# Editing an antibody against a Clavibacter DUF1905 protein

The target was a DUF1905 domain-containing protein from Clavibacter, possibly a single domain of it.

Target: MDDDLPLDFTAPLEVWEARREFMTSVTVPVELGGMLQELGEAGRRGFGSVPVRVRVGLTTWRTSVFPKGDGTWMLPVKRAVRDAQALEVGGPVHVHLEPLG

Starting antibody Fv: VH: EVQLVESGGGLVQPGGSLRLSCAASGFTFSDYRMTWVRQAPGKGLEWVSVIFYNGSTYYADSVKGRFTISRHNSKNTLFLQMNSLRAEDTAVYYCARFDDTGSMDVWGQGTTVTVSS VL: DIQMTQSPSSLSASVGDRVTITCRASQSIDTYLNWYQQKPGKAPKLLIFAADLLGTGAPSRFSGSGSGTDFTLTISSLQPEDFATYYCQQNYNAESITFGQGTKLEIK

The predicted pose of the binder on its target:
Amino acid sequence: MDDDLPLDFTAPLEVWEARREFMTSVTVPVELGGMLQELGEAGRRGFGSVPVRVRVGLTTWRTSVFPKGDGTWMLPVKRAVRDAQALEVGGPVHVHLEPLG
Amino acid sequence: EVQLVESGGGLVQPGGSLRLSCAASGFTFSDYRMTWVRQAPGKGLEWVSVIFYNGSTYYADSVKGRFTISRHNSKNTLFLQMNSLRAEDTAVYYCARFDDTGSMDVWGQGTTVTVSS
Amino acid sequence: DIQMTQSPSSLSASVGDRVTITCRASQSIDTYLNWYQQKPGKAPKLLIFAADLLGTGAPSRFSGSGSGTDFTLTISSLQPEDFATYYCQQNYNAESITFGQGTKLEIK
């Protein structure tokens, strides 16, 4: 199996923590979190965040994933992506994730 | 309410020492990386030091060997021990919390340190 | 250390204007860049993190862009409360955190 293969998962679109009430995110499941943790270099680069390229439907963009502390990771999903792919809070998001670092 | 309150600033002669404190409330202090940032009168922001939740510390070159950051998690308190103070250390000292995105999302209102003869 | 250079050092603008402030890093920092707003006598406030993500409580007229070495903060329609000093800050490596020198935004 090629270790460079992208991560694929499906997760619900959530409102990102109360302090970011107009921001949404998806949670990267714990099954994929171990590789992200190794890439984050114990919080040295970006305080442990990992840069990624993301595809949802026809939309591709760059962002970072951030550790949530429970082995899962947070992937921000901006309004432009929500609008372009007609994503709804609580609805499933099919994610193609490619770590860049 | 999440709150950070600095104290311990004052007037000190060159070569002297001060210990700054930052009292934290409204969040689980031990889960957060904490930092000190200073601002000289009329100047920009300068990062001073950071302490991670695992005890790792990092310092700006301008303060290495003179300043020590520490924390007492059971008392929700961050400290900055400043030794061998110089005139250029004169500034308002802010404590701040890093959130899980690596940004300083909560700041105190600062405590003033003046190093002068 | 990674040096952060802001441009311009100061600018004057009118309410309703579109304002752009730039920040340049001395080496690539990917998207590990934050923006802060500071009003006189107050502590800084987070506006943007990770180059283009809006911080909690920041108005939606603020936006960020860029990656690598060149970054931009944009205010789409300037409001009276936006007159402040703005700082970029890199967190590429926890061992060396640096701020830009600041950009003072004044009312015309």

The site combined a loop bearing Arg44, Arg45, Gly46 and Phe47 with a patch around Trp16, Phe66 and Lys78. Target residues carry no prefix, while H: and L: mark the antibody's heavy and light chains, each numbered sequentially. All structures and binding effects here were predicted by computer, not measured. Each design was compared with the reference, the best design so far.

## Design 1

Changing H:phenylalanine 98 to isoleucine, in CDR-H3, came out ahead in the prediction and was kept. Both side chains packed against Phe47, so an aromatic ring appeared unnecessary. L:Ala50 gained contact with Phe66, and L:Ala94 with Arg44, suggesting that the smaller residue let the antibody settle closer.

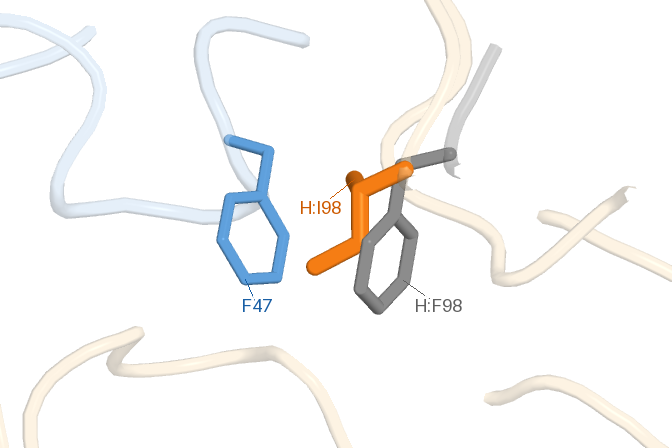
H:Phe98 to isoleucine beside Phe47, with old side chains gray, new ones orange and target residues blue. In every panel, a dashed line is a polar contact in that particular model; the text follows the consensus of the predictions, so the two can differ.

## Design 2

Editing H:arginine 33 to methionine, L:tyrosine 32 to glutamine and L:alanine 94 to glutamate left the design far behind in the prediction. No reliable binding arrangement emerged. The original residues had hydrogen-bonded to the backbone of Phe47, Ser49 and Arg44, respectively, so any edit might have loosened the hold on this loop.

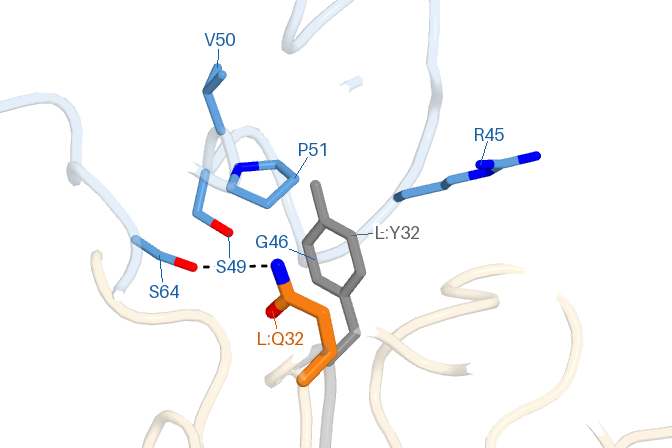
L:Tyr32 to glutamine near Arg45, Gly46, Ser49 and Pro51.

## Design 3

Alone, L:tyrosine 32 to arginine came out far behind in the prediction. This CDR-L1 ring had rested against Arg45, Gly46 and Pro51. The variant could not be placed confidently, perhaps because it traded that packing for a positive charge near Arg45.

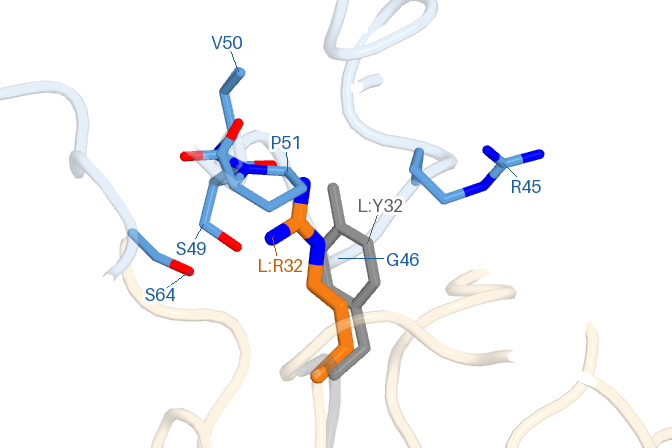
L:Tyr32 to arginine, overlaid on the earlier pose near Arg45, Ser49 and Pro51.

## Design 4

With H:tyrosine 58 to aspartate, H:threonine 101 to tyrosine and L:aspartate 30 to tyrosine, the prediction fell far behind. H:Tyr58 had lain against Arg44 and H:Thr101 against Phe66, while L:Asp30 only grazed the target. Lost packing or added bulk could have been responsible, but the position of the antibody was too uncertain to tell.

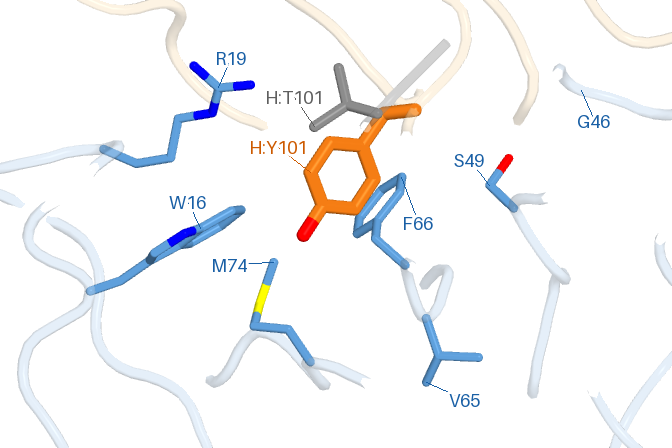
H:Thr101 to tyrosine, overlaid on the earlier pose near Trp16 and Phe66.

## Design 5

Together, L:threonine 31 to glutamine, L:tyrosine 32 to arginine and L:tyrosine 92 to asparagine came out ahead in the prediction and entered the reference. L:Arg32 hydrogen-bonded to both the backbone and side chain of Ser49, despite the like charge of nearby Arg45. L:Gln31 gave up threonine's bond to Ser64. In CDR-L3, L:Asn92 kept the backbone bond to Gly46 but lost tyrosine's contacts with Arg45.

The same arginine had fared badly alone, so its effect depended on the accompanying edits. Possibly the smaller L:Asn92 gave the arginines room to avoid each other.

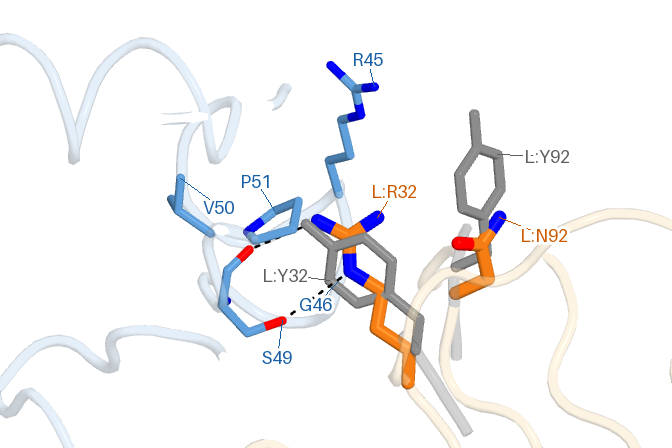
L:Tyr32 to arginine and L:Tyr92 to asparagine near Arg45, Gly46 and Ser49.

## Design 6

The combination of H:phenylalanine 52 to arginine, H:aspartate 100 to asparagine and L:leucine 54 to isoleucine finished behind in the prediction. H:Asn100 gained a bond to the Pro67 backbone, and L:Ile54 still touched Phe22. However, CDR-H2 lost the ring covering Gly43 and Phe47, and L:Ala94 lost its hold on Arg44. Those losses probably outweighed the gain.

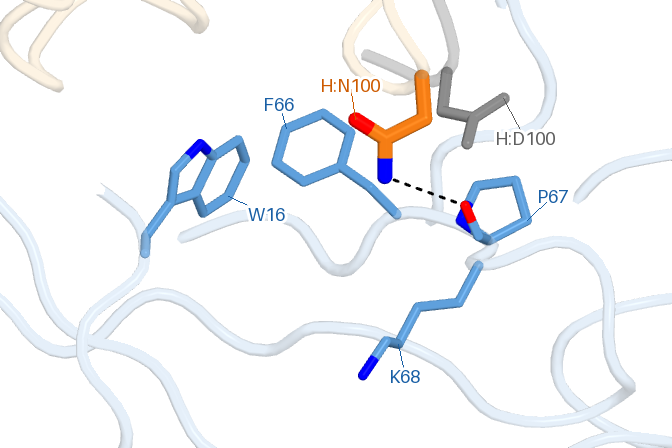
H:Asp100 to asparagine near Phe66, Pro67 and Lys68.

## Design 7

Changing L:aspartate 52 to valine, L:leucine 53 to tyrosine and L:isoleucine 97 to glutamate put the design far behind in the prediction. No dependable pose resulted. Valine could not reproduce the salt bridge to Lys78, tyrosine added bulk near Phe66 and Pro76, and glutamate put charge where isoleucine had met Phe47. Each was a plausible cause.

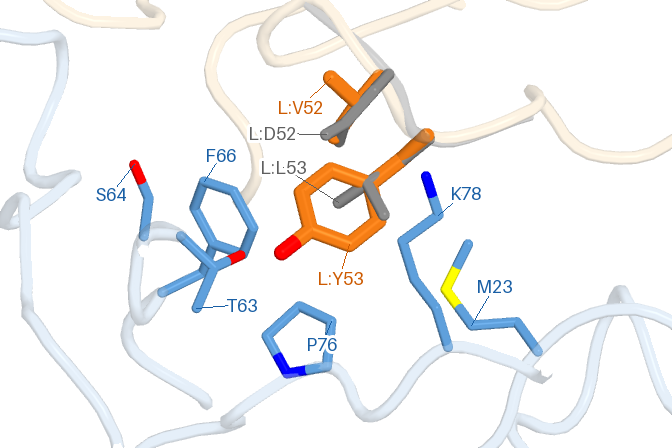
L:Leu53 to tyrosine and L:Asp52 to valine, overlaid on the earlier pose near Phe66, Pro76 and Lys78.

## Design 8

The single edit L:arginine 32 to glutamine came out far behind in the prediction. It removed the like charge near Arg45, but glutamine only brushed the loop and lost the Ser49 bonds. Arginine's reach apparently mattered more than any repulsion.

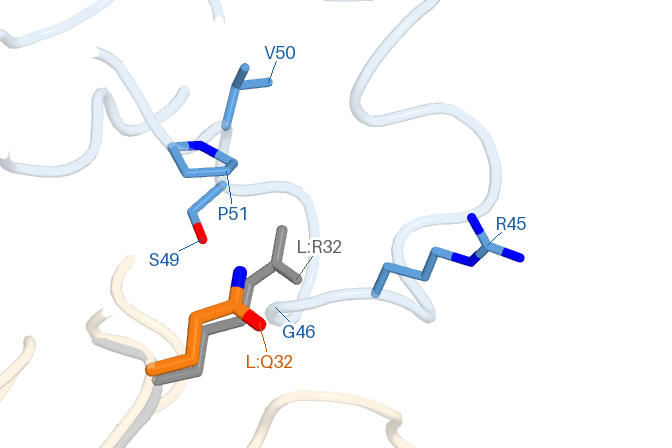
L:Arg32 to glutamine near Arg45, Gly46 and Ser49.

## Design 9

Changing L:arginine 32 to asparagine landed far behind in the prediction. The short amide bonded to Ser49 but lost the backbone bond and the packing on Arg45 and Gly46. As with glutamine, L:Leu53 left Phe66, suggesting that this position also steadied more distant contacts.

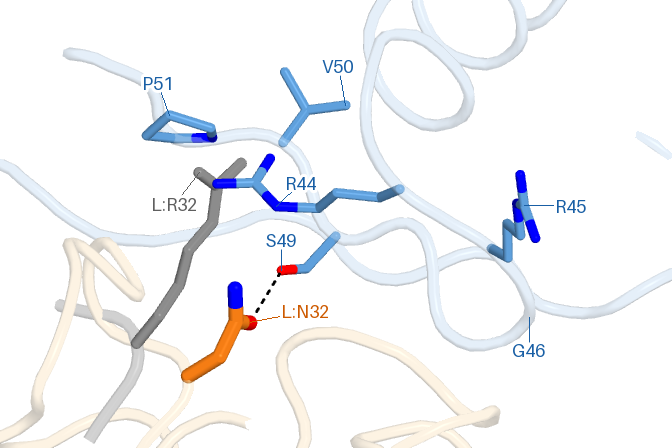
L:Arg32 to asparagine near Arg45, Gly46 and Ser49.

## Design 10

Trimming L:isoleucine 97 to valine, in CDR-L3, moved the design ahead in the prediction, and the edit was retained. Valine packed against Phe47 as isoleucine had. A more comfortable fit was possible, but the contacts did not explain the gain.

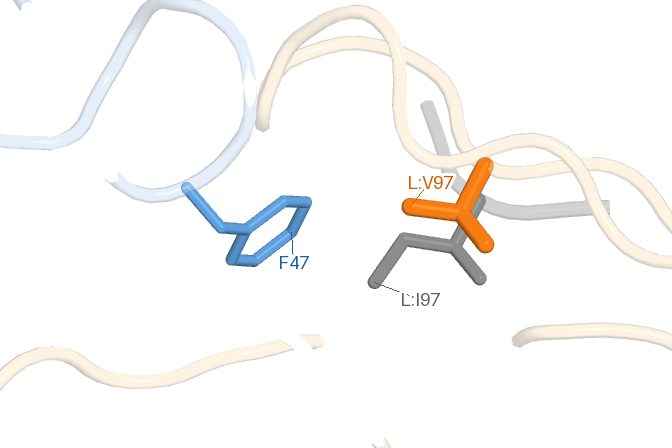
L:Ile97 to valine beside Phe47.

## Design 11

Combining H:glycine 102 to tyrosine, L:arginine 32 to valine and L:asparagine 93 to isoleucine came out far behind in the prediction. The complex was not modelled convincingly. Valine's side chain could not bond to Ser49, and the other edits placed larger, more hydrophobic groups where the originals had skimmed Phe47, possibly crowding it.

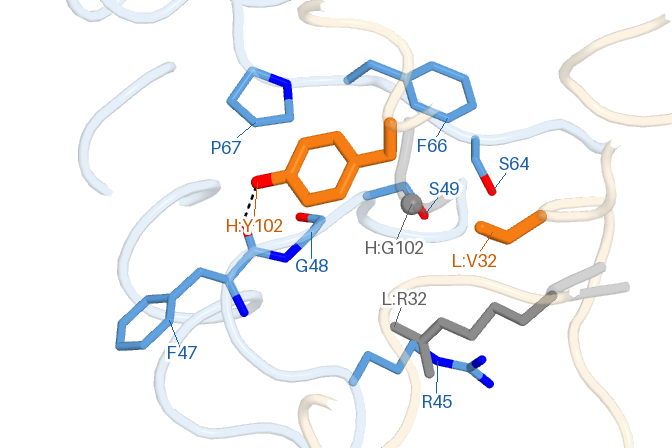
L:Arg32 to valine and H:Gly102 to tyrosine near Phe47, Ser49 and Phe66.

## Design 12

The edits H:valine 50 to methionine, L:glutamine 31 to glutamate and L:asparagine 91 to leucine trailed far behind in the prediction. H:Val50 and L:Asn91 had bordered Phe47, while L:Gln31 had bonded to the Thr63 backbone. Crowding or the loss of glutamine's hydrogen-bond donor might have hurt, though no trustworthy pose showed which.

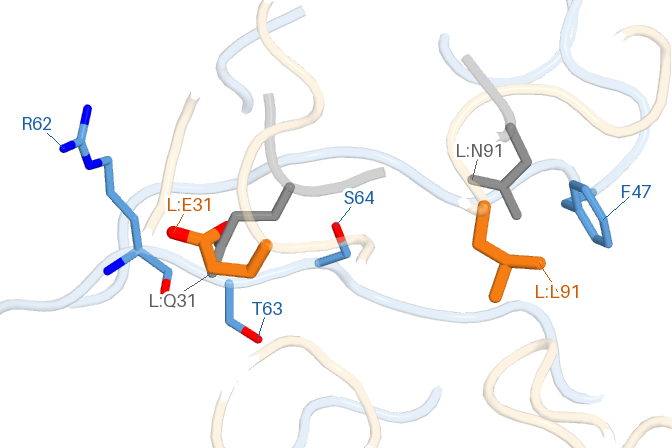
L:Gln31 to glutamate and L:Asn91 to leucine near Thr63 and Phe47.

## Design 13

Changing L:leucine 54 to phenylalanine, in CDR-L2, came out about level in the prediction and was not kept. Packing shifted from Phe22 to Glu21 and Met23, and a backbone bond to Arg19 appeared, while L:Phe49 lost contact with Arg19. The gains and losses seemed to cancel.

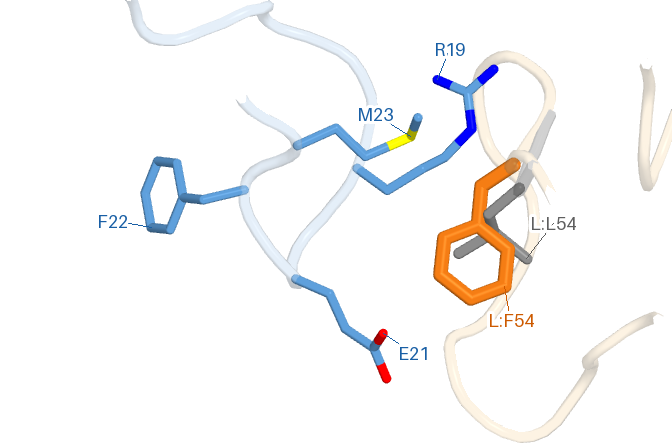
L:Leu54 to phenylalanine near Arg19, Glu21, Phe22 and Met23.

## Design 14

With H:tyrosine 58 to alanine, L:aspartate 52 to serine and L:asparagine 92 to glutamine, the design dropped far behind in the prediction. Its placement was unreliable. H:Tyr58 had hardly met Arg44, and L:Asn92 had bonded to Gly46 through its backbone. Losing the charge that paired with Lys78 was therefore a likely contributor, though not tested alone.

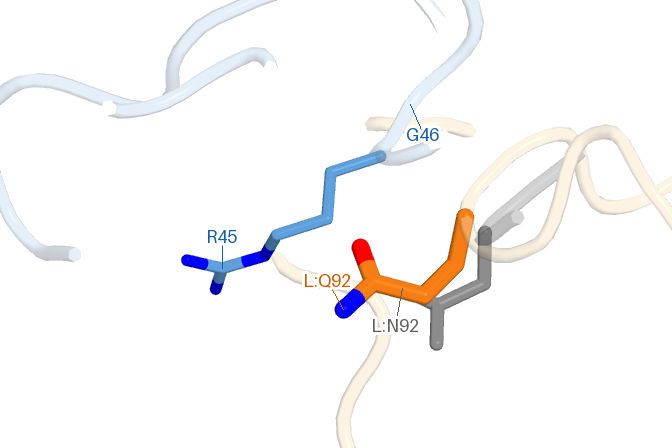
L:Asn92 to glutamine, overlaid on the earlier pose near Arg45 and Gly46.

## Design 15

Editing L:glutamine 31 to tyrosine, L:arginine 32 to threonine and L:threonine 56 to glutamate came out far behind in the prediction. The replaced residues had hydrogen-bonded to Thr63, Ser49 and Arg19, respectively, and no clear binding mode remained. Shortening L:Arg32 was a reasonable suspect, given Designs 8 and 9.

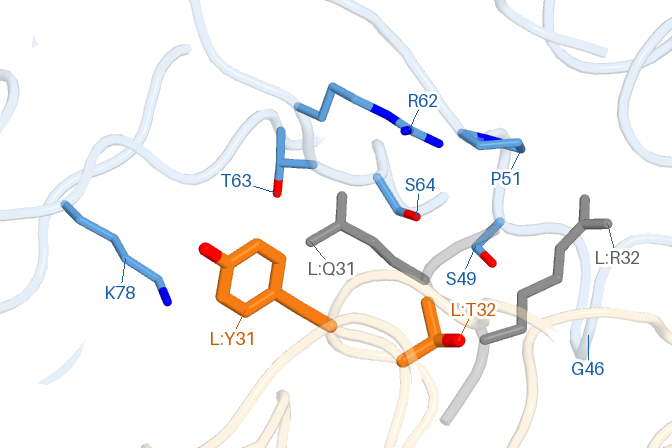
L:Arg32 to threonine and L:Gln31 to tyrosine near Ser49, Arg62 and Thr63.

## Design 16

The set of H:tyrosine 32 to asparagine, L:aspartate 30 to phenylalanine and L:leucine 54 to glutamine came out ahead in the prediction and became the reference. In CDR-L1, L:Phe30 extended the contact with Pro51 to Leu100, a hydrophobic pairing suited to its ring. L:Gln54 exchanged Phe22 packing for a backbone bond to Arg20, while H:Asn32, like its predecessor, made no lasting contact. L:Asn93 gained a bond to Arg44, and L:Thr56 lost its bond to Arg19. No edit could be credited individually.

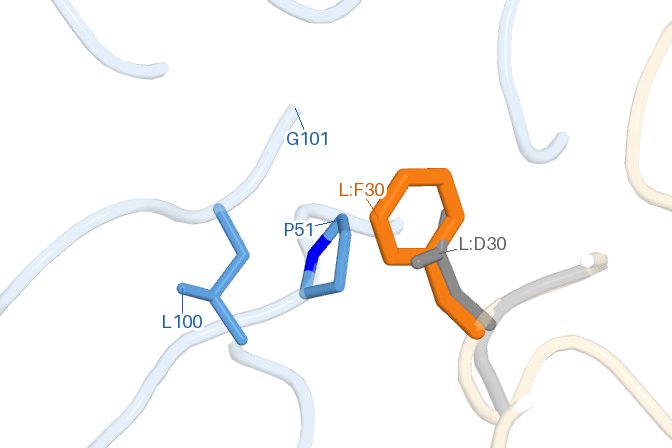
L:Asp30 to phenylalanine near Pro51, Leu100 and Gly101.

## What the predictions favored

Design 16 was the best overall, far ahead of the start in the prediction and with a confidently modelled interface. It carried the edits of Designs 1, 5, 10 and 16.

Final sequence: VH: EVQLVESGGGLVQPGGSLRLSCAASGFTFSDNRMTWVRQAPGKGLEWVSVIFYNGSTYYADSVKGRFTISRHNSKNTLFLQMNSLRAEDTAVYYCARIDDTGSMDVWGQGTTVTVSS VL: DIQMTQSPSSLSASVGDRVTITCRASQSIFQRLNWYQQKPGKAPKLLIFAADLQGTGAPSRFSGSGSGTDFTLTISSLQPEDFATYYCQQNNNAESVTFGQGTKLEIK

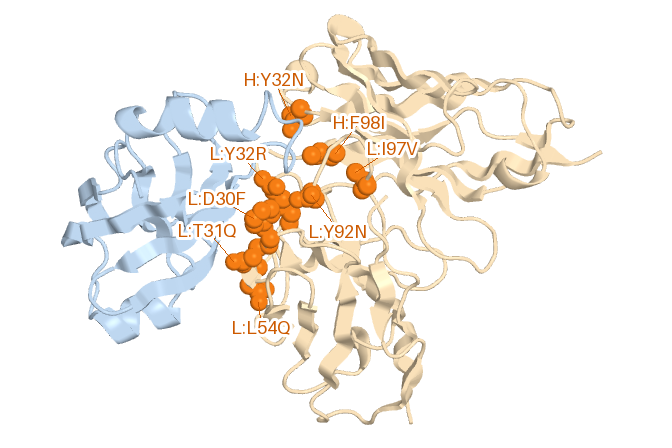
The final complex, with the target pale blue, the antibody pale orange and changed side chains as orange spheres.

Around Phe47, the predictions favored compact hydrophobic residues at H:98 and L:97, alongside the retained H:Arg33 and H:Phe52. Ser49 was best served by the long, hydrogen-bonding L:Arg32, provided it came with L:Gln31 and L:Asn92. CDR-L3 held Gly46 and Arg44 through backbone bonds, and L:Glu95 supplied a negative charge for Arg44.

Elsewhere, the best design placed hydrophobic L:Phe49 and L:Leu53 against Trp16 and Phe66, acidic L:Asp52 near Lys78, and aromatic L:Phe30 against Pro51 and Leu100. The predictions argued most directly against shortening L:Arg32. On the weaker evidence of combined edits, they also discouraged adding bulk or charge around Phe47 and removing the acid at L:52.